Interviewer: The starting design is a 90-residue minibinder against a Cro/C1-type helix-turn-helix DNA-binding domain protein.

Target: MAKKELITGNDLSLMMERLGIGINGLAWYWGIDRNTIGNYKRLGKKPLPKQKQFKILIRDLESNVEQVKAEFEETKQQ

Starting design: SAFGSSPSARVAAEVFRRMPEAQRRHHMAQVGEPEREDLDILPSFADDFGKSLLENFRRIFPGEEPPPLPSREELVELLLALYREWLAAQ

Predicted starting complex, target first:
């Protein structure tokens, strides 16, 4: 298995910008408190905790982002 | 709920079945993604699942008091049971 760079707070922020998903949508989809996601982003160059978990979460989000965003928007109209 | 894992688990299962499809697939993908040796991360996903259940309960049953959230161990067992049911329904 090839070793990869650890996922950092900046990586999380850049991924969110690239995918067009905000902190509320991410919290909604992942089941992680929005304040906790904010703390992760504030890590900056430091790695996220739970590297294996976040690798799984990010891969899953990237594979489903359009449906995630569409369904999140639908929950806001209820 | 005053009853142990069973009544809370039934409510949690009902809330799960009424989640948006993306959320249901997300929780099931987390359970099904780890290989057997990677199940040590399942308790952490169970914590995330519990928060998602509470948020969805409040959306689905506005104004109702949610039952106590099942324990982490109960949530792990519930996730595994829901995953088996989900696979069977494919």
């Amino acid at each position: 298995m090839a070793k990869k760079e650890l996922i950092t707070g900046n990586d999380l922020s850049l991924m969110m910008e690239r995918l067009g998903i905000g902190i509320n949508g991410l919290a909604w989809y992942w089941g992680i408190d929005r304040n906790t996601i904010g703390n992760y982003k504030r890590l900056g160059k430091k790695p996220l905790p739970k590297q294996k978990q976040f690798k799984i979460l990010i891969r899953d989000l990237e594979s489903n982002v359009e449906q995630v965003k569409a369904e999140f928007e639908e929950t806001k109209q209820q | 709920s005053a009853f142990g894992s069973s009544p809370s688990a039934r409510v949690a299962a009902e809330v799960f079945r009424r989640m948006p499809e993306a959320q249901r697939r997300h929780h099931m993908a987390q359970v099904g993604e780890p290989e057997r040796e990677d199940l040590d991360i399942l308790p952490s996903f169970a914590d995330d699942f519990g928060k998602s259940l509470l948020e969805n309960f409040r959306r689905i049953f506005p104004g109702e008091e949610p039952p106590p959230l099942p324990s982490r161990e109960e949530l792990v067992e519930l996730l595994l049971a829901l995953y088996r049911e989900w696979l069977a329904a494919q």

How does it sit?

Designer: Every structure and binding effect here is computed, not measured. The binder's second helix runs past target Trp28, Tyr29 and Trp30, with His26 against the latter two. From its third helix, Phe45 rests on target Gln53, Ile56 and Leu57. Salt bridges reach target Lys52 and Arg59.

Interviewer: What happens with E21D, R25L, E33K and D48A together?

Designer: Binder Glu21 and Arg25 hydrogen-bond to target Glu71 and Asn64, respectively. Binder Glu33 touches target Ile56 and pairs with Arg59, while binder Asp48 meets target Gly31, Ile32 and Gln53. The mutant is computed to be unfavorable, with no reliable pose. Lysine facing the target's arginine may add repulsion to the loss of hydrogen bonds.

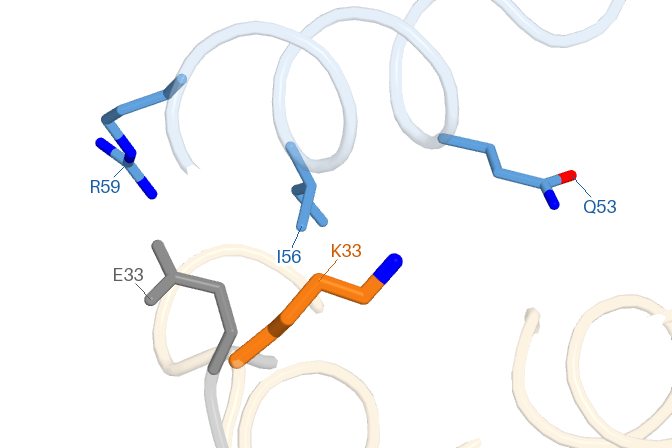
E33K overlaid on the parent pose near target Gln53, Ile56 and Arg59, with the old side chain gray, the new orange and target residues blue. In every panel, a dashed line is a polar contact in that particular model; only those that persist from model to model count as bonds in the text.

Interviewer: And E33D with D40N?

Designer: Binder Glu33 makes that bridge to target Arg59, and binder Asp40 grazes target Lys52. This pair is computed to be unfavorable, and its placement is uncertain. Aspartate keeps the charge but perhaps lacks the reach, while asparagine removes a charge near the lysine.

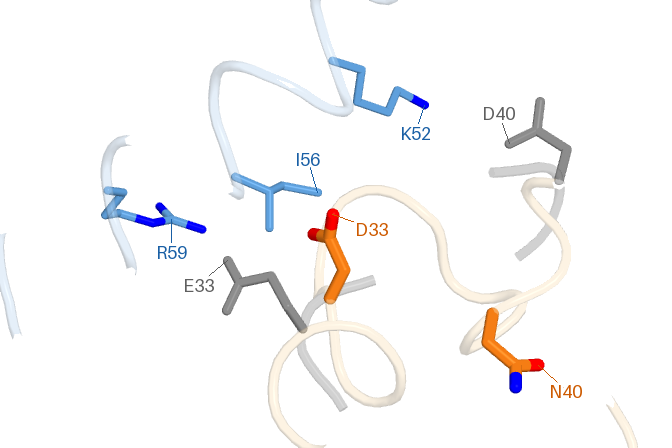
E33D and D40N overlaid on the parent pose, with target Lys52, Ile56 and Arg59.

Interviewer: What about D38G and I41T?

Designer: Both binder residues engage target Lys52, Asp38 by a salt bridge and Ile41 by packing. The change is computed to be unfavorable. No dependable pose emerges, possibly because the lysine loses its charged partner and nonpolar support together.

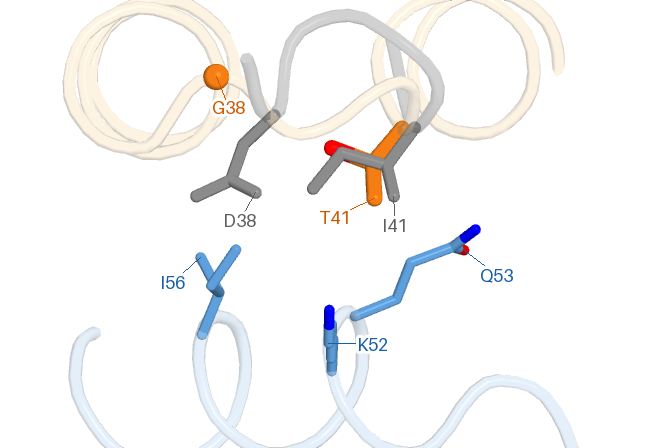
I41T and D38G beside target Lys52, Gln53 and Ile56.

Interviewer: How do D40M, I41V, D48S and K51D fare?

Designer: Binder Asp40 and Ile41 neighbor target Lys52. Binder Asp48 hydrogen-bonds to target Gln53, and binder Lys51 brushes target Gly31 and Asp33. Together the mutations are computed to be unfavorable, leaving the binding mode unresolved. Placing aspartate near the target's Asp33 is one plausible cost.

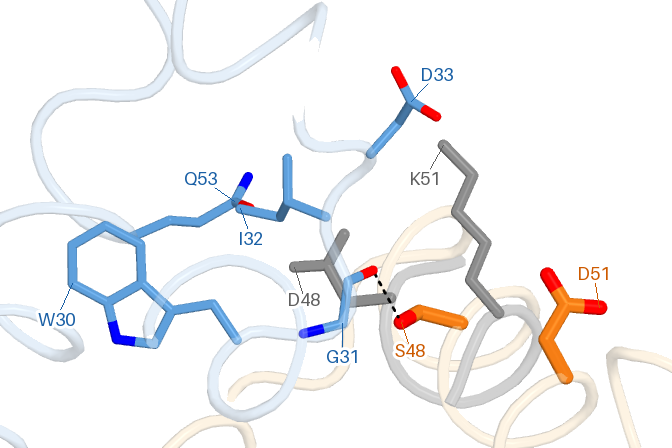
D48S and K51D near target Gly31, Ile32, Asp33 and Gln53.

Interviewer: Take E33K, D38N, K51N and E55R.

Designer: Binder Glu33 and Asp38 bridge to target Arg59 and Lys52, while binder Lys51 and Glu55 skim target Asp33 and Trp28. The set is computed to be unfavorable and cannot be placed with confidence. Removing both acidic partners may be the trouble.

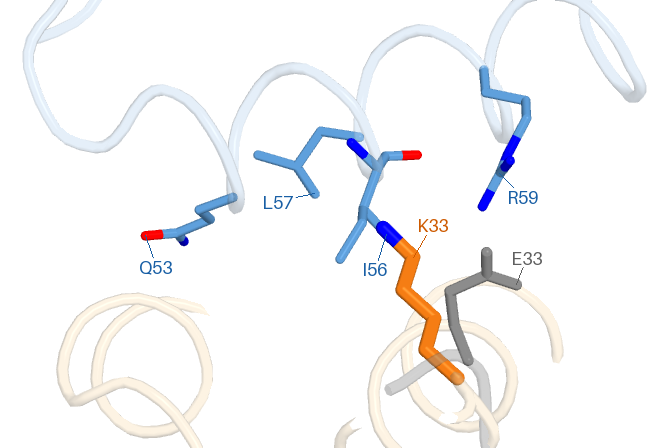
E33K overlaid on the parent pose, with target Ile56, Leu57 and Arg59.

Interviewer: What of L39P with E55R?

Designer: Binder Leu39 has no lasting target contact, and binder Glu55 only grazes target Trp28. This mutant is computed to be strongly favorable and becomes the parent sequence. The new Arg55 hydrogen-bonds to the backbone of target Ala27. Binder Lys51 gains a salt bridge to target Asp33, and binder Glu35 and Ile41 reach target Ile56 and Gln53, though binder Asp48 loses its hydrogen bond. Pro39 makes no steady contact but might shape the start of the third helix. Neither mutation can take sole credit.

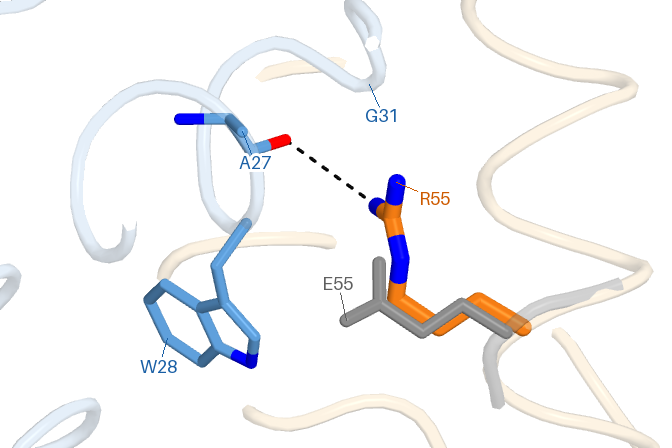
E55R beside target Ala27, Trp28 and Gly31.

Interviewer: How about R25N and F45R?

Designer: Binder Arg25 now hydrogen-bonds to target Asn64 and Gln67, and binder Phe45 covers target Gln53, Ile56 and Leu57. Replacing them is computed to be strongly unfavorable, with no trustworthy pose. Asparagine may be too short, and arginine probably suits that largely nonpolar patch poorly.

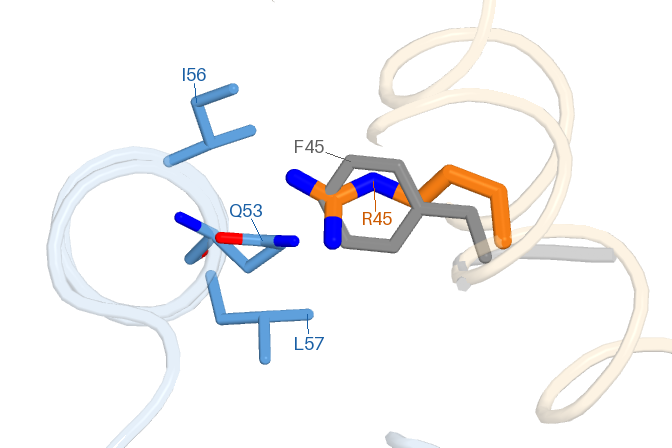
F45R overlaid on the parent pose, with target Gln53, Ile56 and Leu57.

Interviewer: And R25Q with I41N?

Designer: Alongside binder Arg25's hydrogen bonds, this changes binder Ile41, which lies against target Lys52, Gln53 and Ile56. The result is computed to be strongly unfavorable, and the pose is indeterminate. Glutamine has less reach than arginine, and asparagine likely covers those side chains less well than isoleucine.

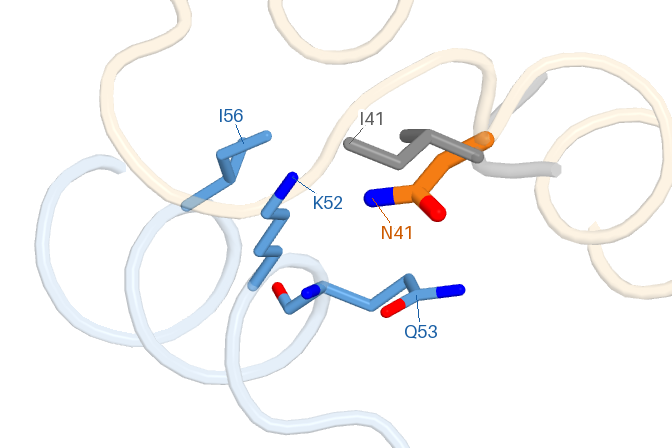
I41N overlaid on the parent pose, with target Lys52, Gln53 and Ile56.

Interviewer: What do E35P and R55H do?

Designer: Binder Glu35 touches target Ile56 and pairs with Arg59, while binder Arg55 bonds to target Ala27's backbone. The mutations are computed to be highly unfavorable, without a settled pose. Proline removes the charge and could distort the second helix; histidine's share is unclear.

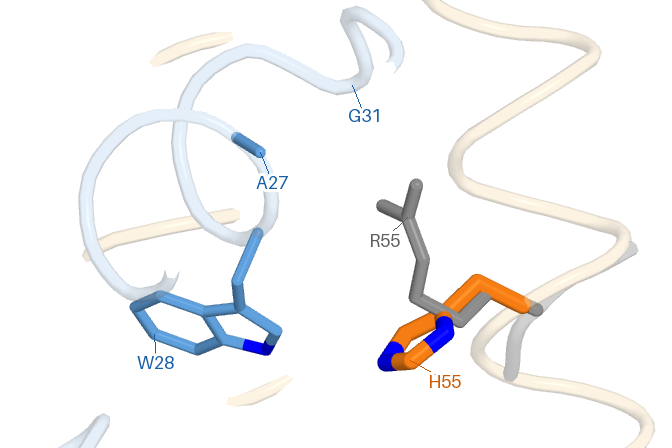
R55H near target Ala27, Trp28 and Gly31.

Interviewer: Consider A22V, E35L, S44N and F45K.

Designer: Binder Ala22 sits against target Gln67, and its backbone bonds to target Glu71. Binder Glu35 pairs with target Arg59, binder Ser44 bonds to target Lys50, and binder Phe45 covers the Ile56 and Leu57 patch. This combination is computed to be strongly unfavorable and has no reliable placement. A charge at 45 is again suspect, though valine might also crowd the target.

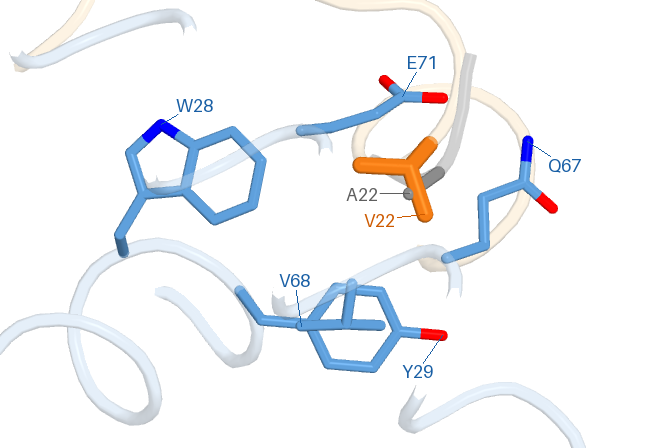
A22V among target Trp28, Tyr29, Gln67, Val68 and Glu71.

Interviewer: What comes of E33A and P34A?

Designer: Binder Glu33 still contacts target Ile56 and Arg59, whereas binder Pro34 has no steady partner. The pair is computed to be strongly favorable and is carried into the parent sequence. Ala33 keeps the Ile56 contact, Ala34 stays off the target, and binder Glu37 now touches Ile56 and bridges to Arg59. Binder Gln30 meets target Leu57, while binder Glu35 and Ile41 lose contact with target Ile56 and Lys52, respectively. Alanines may make the helix more regular, letting a different glutamate serve the arginine.

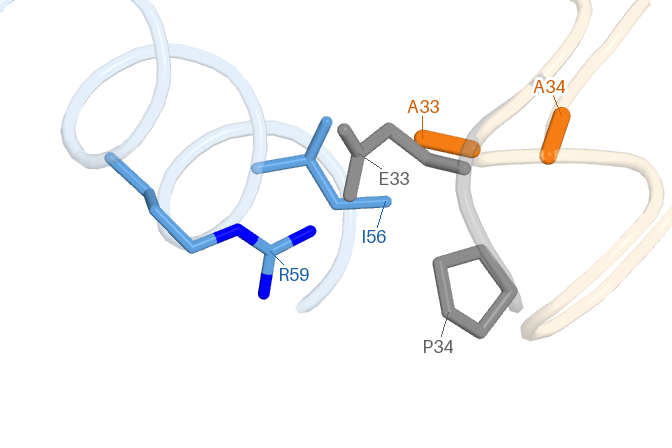
E33A and P34A near target Ile56 and Arg59.

Interviewer: How does E21N with F45Y compare?

Designer: Binder Glu21 grazes target Glu71, and binder Phe45 occupies its usual patch. The mutant is computed to be markedly unfavorable. Asn21 remains peripheral, but Tyr45 only skims target Gln53 and Leu57 and loses Ile56. Binder Ser44 and Asp48 gain hydrogen bonds to Gln53, evidently too little compensation. The added hydroxyl may keep the ring from seating.

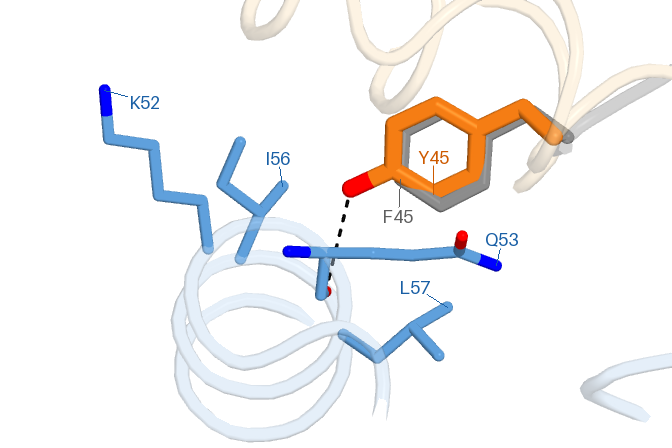
F45Y beside target Lys52, Gln53, Ile56 and Leu57.

Interviewer: What about E21P, Q30N, D38N and R55L?

Designer: Binder Glu21 lies near target Glu71, binder Gln30 touches target Leu57, and binder Asp38 pairs with target Lys52. Binder Arg55 bonds to target Ala27 and bridges to Asp33. The set is computed to be favorable, making it the parent sequence. Pro21 rests against Glu71, Asn38 still touches Lys52, and Asn30 and Leu55 make only glancing contact. Binder Ala22 and Ile41 regain target Gln67 and Lys52, while binder Ser44 loses its bond to target Lys50. Proline may steady the helix's start and remove repulsion, but with salt bridges lost, the contacts explain the gain only partly.

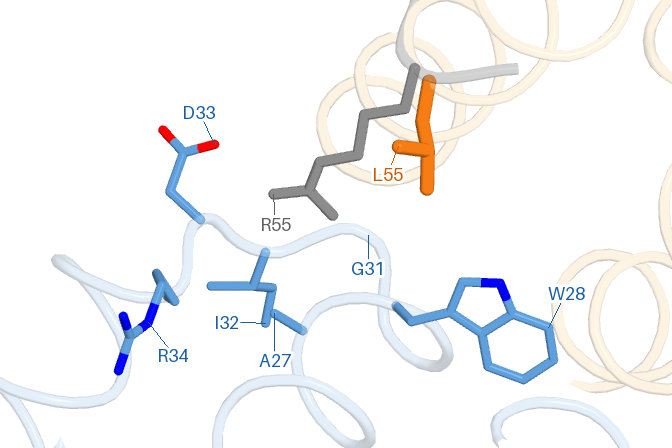
R55L near target Ala27, Trp28, Gly31 and Asp33.

Interviewer: And Q23M with D48I?

Designer: Binder Gln23 lies against target Trp28 and hydrogen-bonds to its backbone, while binder Asp48 touches target Gly31. These mutations are computed to be unfavorable. Met23 retains the packing without the bond, and Ile48 adds target Ile32. Binder Ile41 and Ser44 lose their packing against target Gln53, although Ser44 gains a backbone hydrogen bond there. Extra nonpolar contact apparently does not repay the losses.

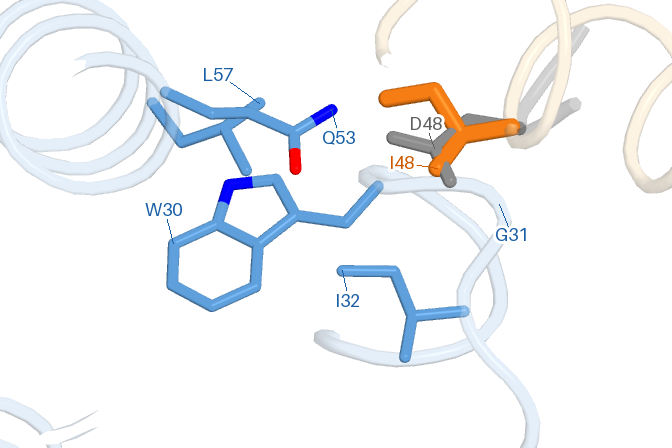
D48I near target Trp30, Gly31, Ile32 and Gln53.

Interviewer: What happens with E37H and D48E?

Designer: Binder Glu37 supplies the bridge to target Arg59, and binder Asp48 adjoins target Gly31. The change is computed to be strongly unfavorable, and no convincing pose remains. Histidine probably leaves the arginine without an acidic partner, though the longer side chain at 48 could contribute.

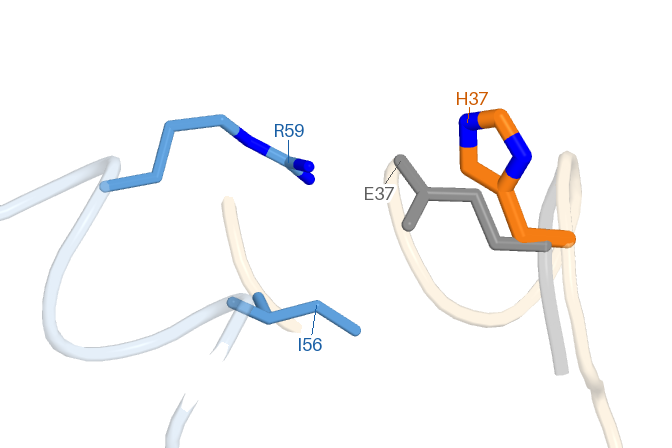
E37H overlaid on the parent pose, with target Ile56 and Arg59.

Interviewer: How do F45W and K51Y fare?

Designer: Binder Phe45 covers target Gln53, Ile56 and Leu57, and binder Lys51 pairs with target Asp33. This mutant is computed to be highly unfavorable. Yet Trp45 touches the same residues, and Tyr51 meets target Gly31, Ile32 and Asp33, hydrogen-bonding to the last. The lost salt bridge or the larger ring's fit may matter; the contacts don't settle which.

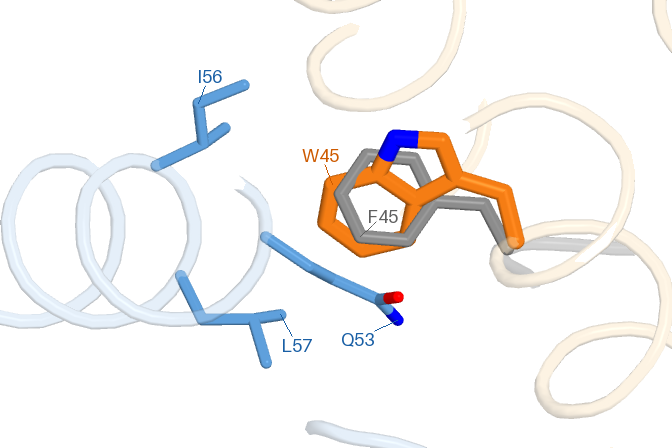
F45W against target Gln53, Ile56 and Leu57.

Interviewer: What of K51E and R59E?

Designer: Binder Lys51 holds that salt bridge, and the binder's own Arg59 brushes target Gln78. Reversing both charges is computed to be strongly unfavorable. Glu51 faces the like charge of target Asp33, a likely penalty, and Glu59 has no steady contact. The second helix's contacts also shift: binder Ala22 and Arg25 leave target Gln67, reaching target Trp28 and Tyr29, and Glu71, respectively, while binder Pro21 loses Glu71.

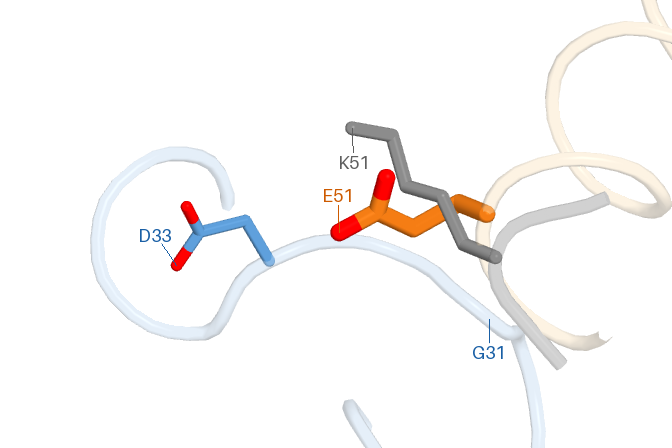
K51E near target Gly31 and Asp33.

Interviewer: And D48N with R59K?

Designer: Binder Asp48 touches target Gly31, and binder Arg59 skims target Gln78. The pair is computed to be roughly neutral, so the parent sequence stays. Asn48 adds contact with target Ile32 and bonds to target Trp30's backbone, while Lys59 bonds to target Thr75's backbone. Such bonds may simply replace ones made with water.

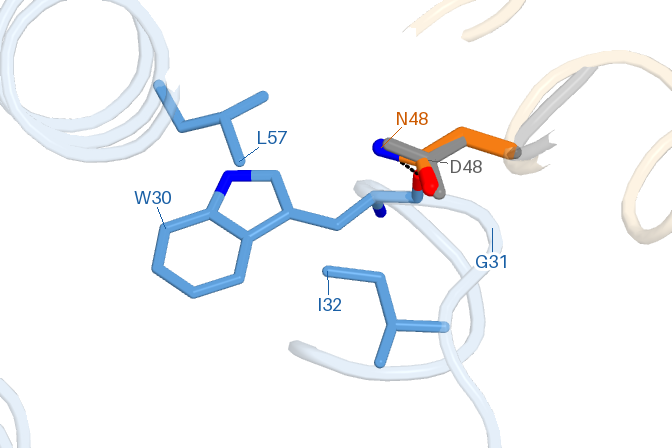
D48N beside target Trp30, Gly31, Ile32 and Leu57.

Interviewer: Which design comes out best overall?

Designer: The one carrying E21P, Q30N, E33A, P34A, D38N, L39P and E55L relative to the start. It is computed to be far more favorable, with a confidently predicted interface.

Final design: SAFGSSPSARVAAEVFRRMPPAQRRHHMANVGAAERENPDILPSFADDFGKSLLLNFRRIFPGEEPPPLPSREELVELLLALYREWLAAQ

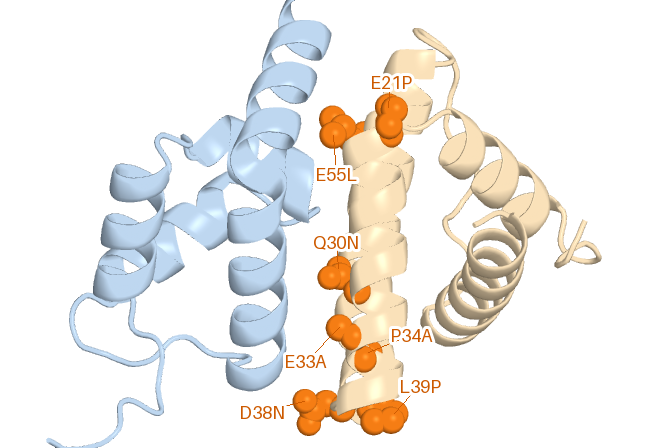
The final complex, with the target pale blue, the binder pale orange and side chains differing from the start as orange spheres.

Interviewer: So what does this target want from a binder?

Designer: The predictions favor nonpolar cover for target Gln53, Ile56 and Leu57, centered on phenylalanine at binder position 45 and flanked by Ile41 and Ala33. They favor an acid facing target Arg59, here binder Glu37, and a base facing target Asp33, here binder Lys51. Along the second helix, the preferred design has compact Pro21 and Ala22 by target Glu71, Gln23 bonding to target Trp28's backbone, and long Arg25 reaching target Asn64 and Gln67. Binder His26, never varied, contacts target Tyr29, Trp30 and Asp60.

Because the mutations come in groups, single-position lessons are inferences. Still, the predictions argue against charged or larger side chains at 45, smaller or polar ones at 41, shortening Arg25, and like charges opposite target Arg59 or Asp33. Added contacts alone do not improve predicted binding.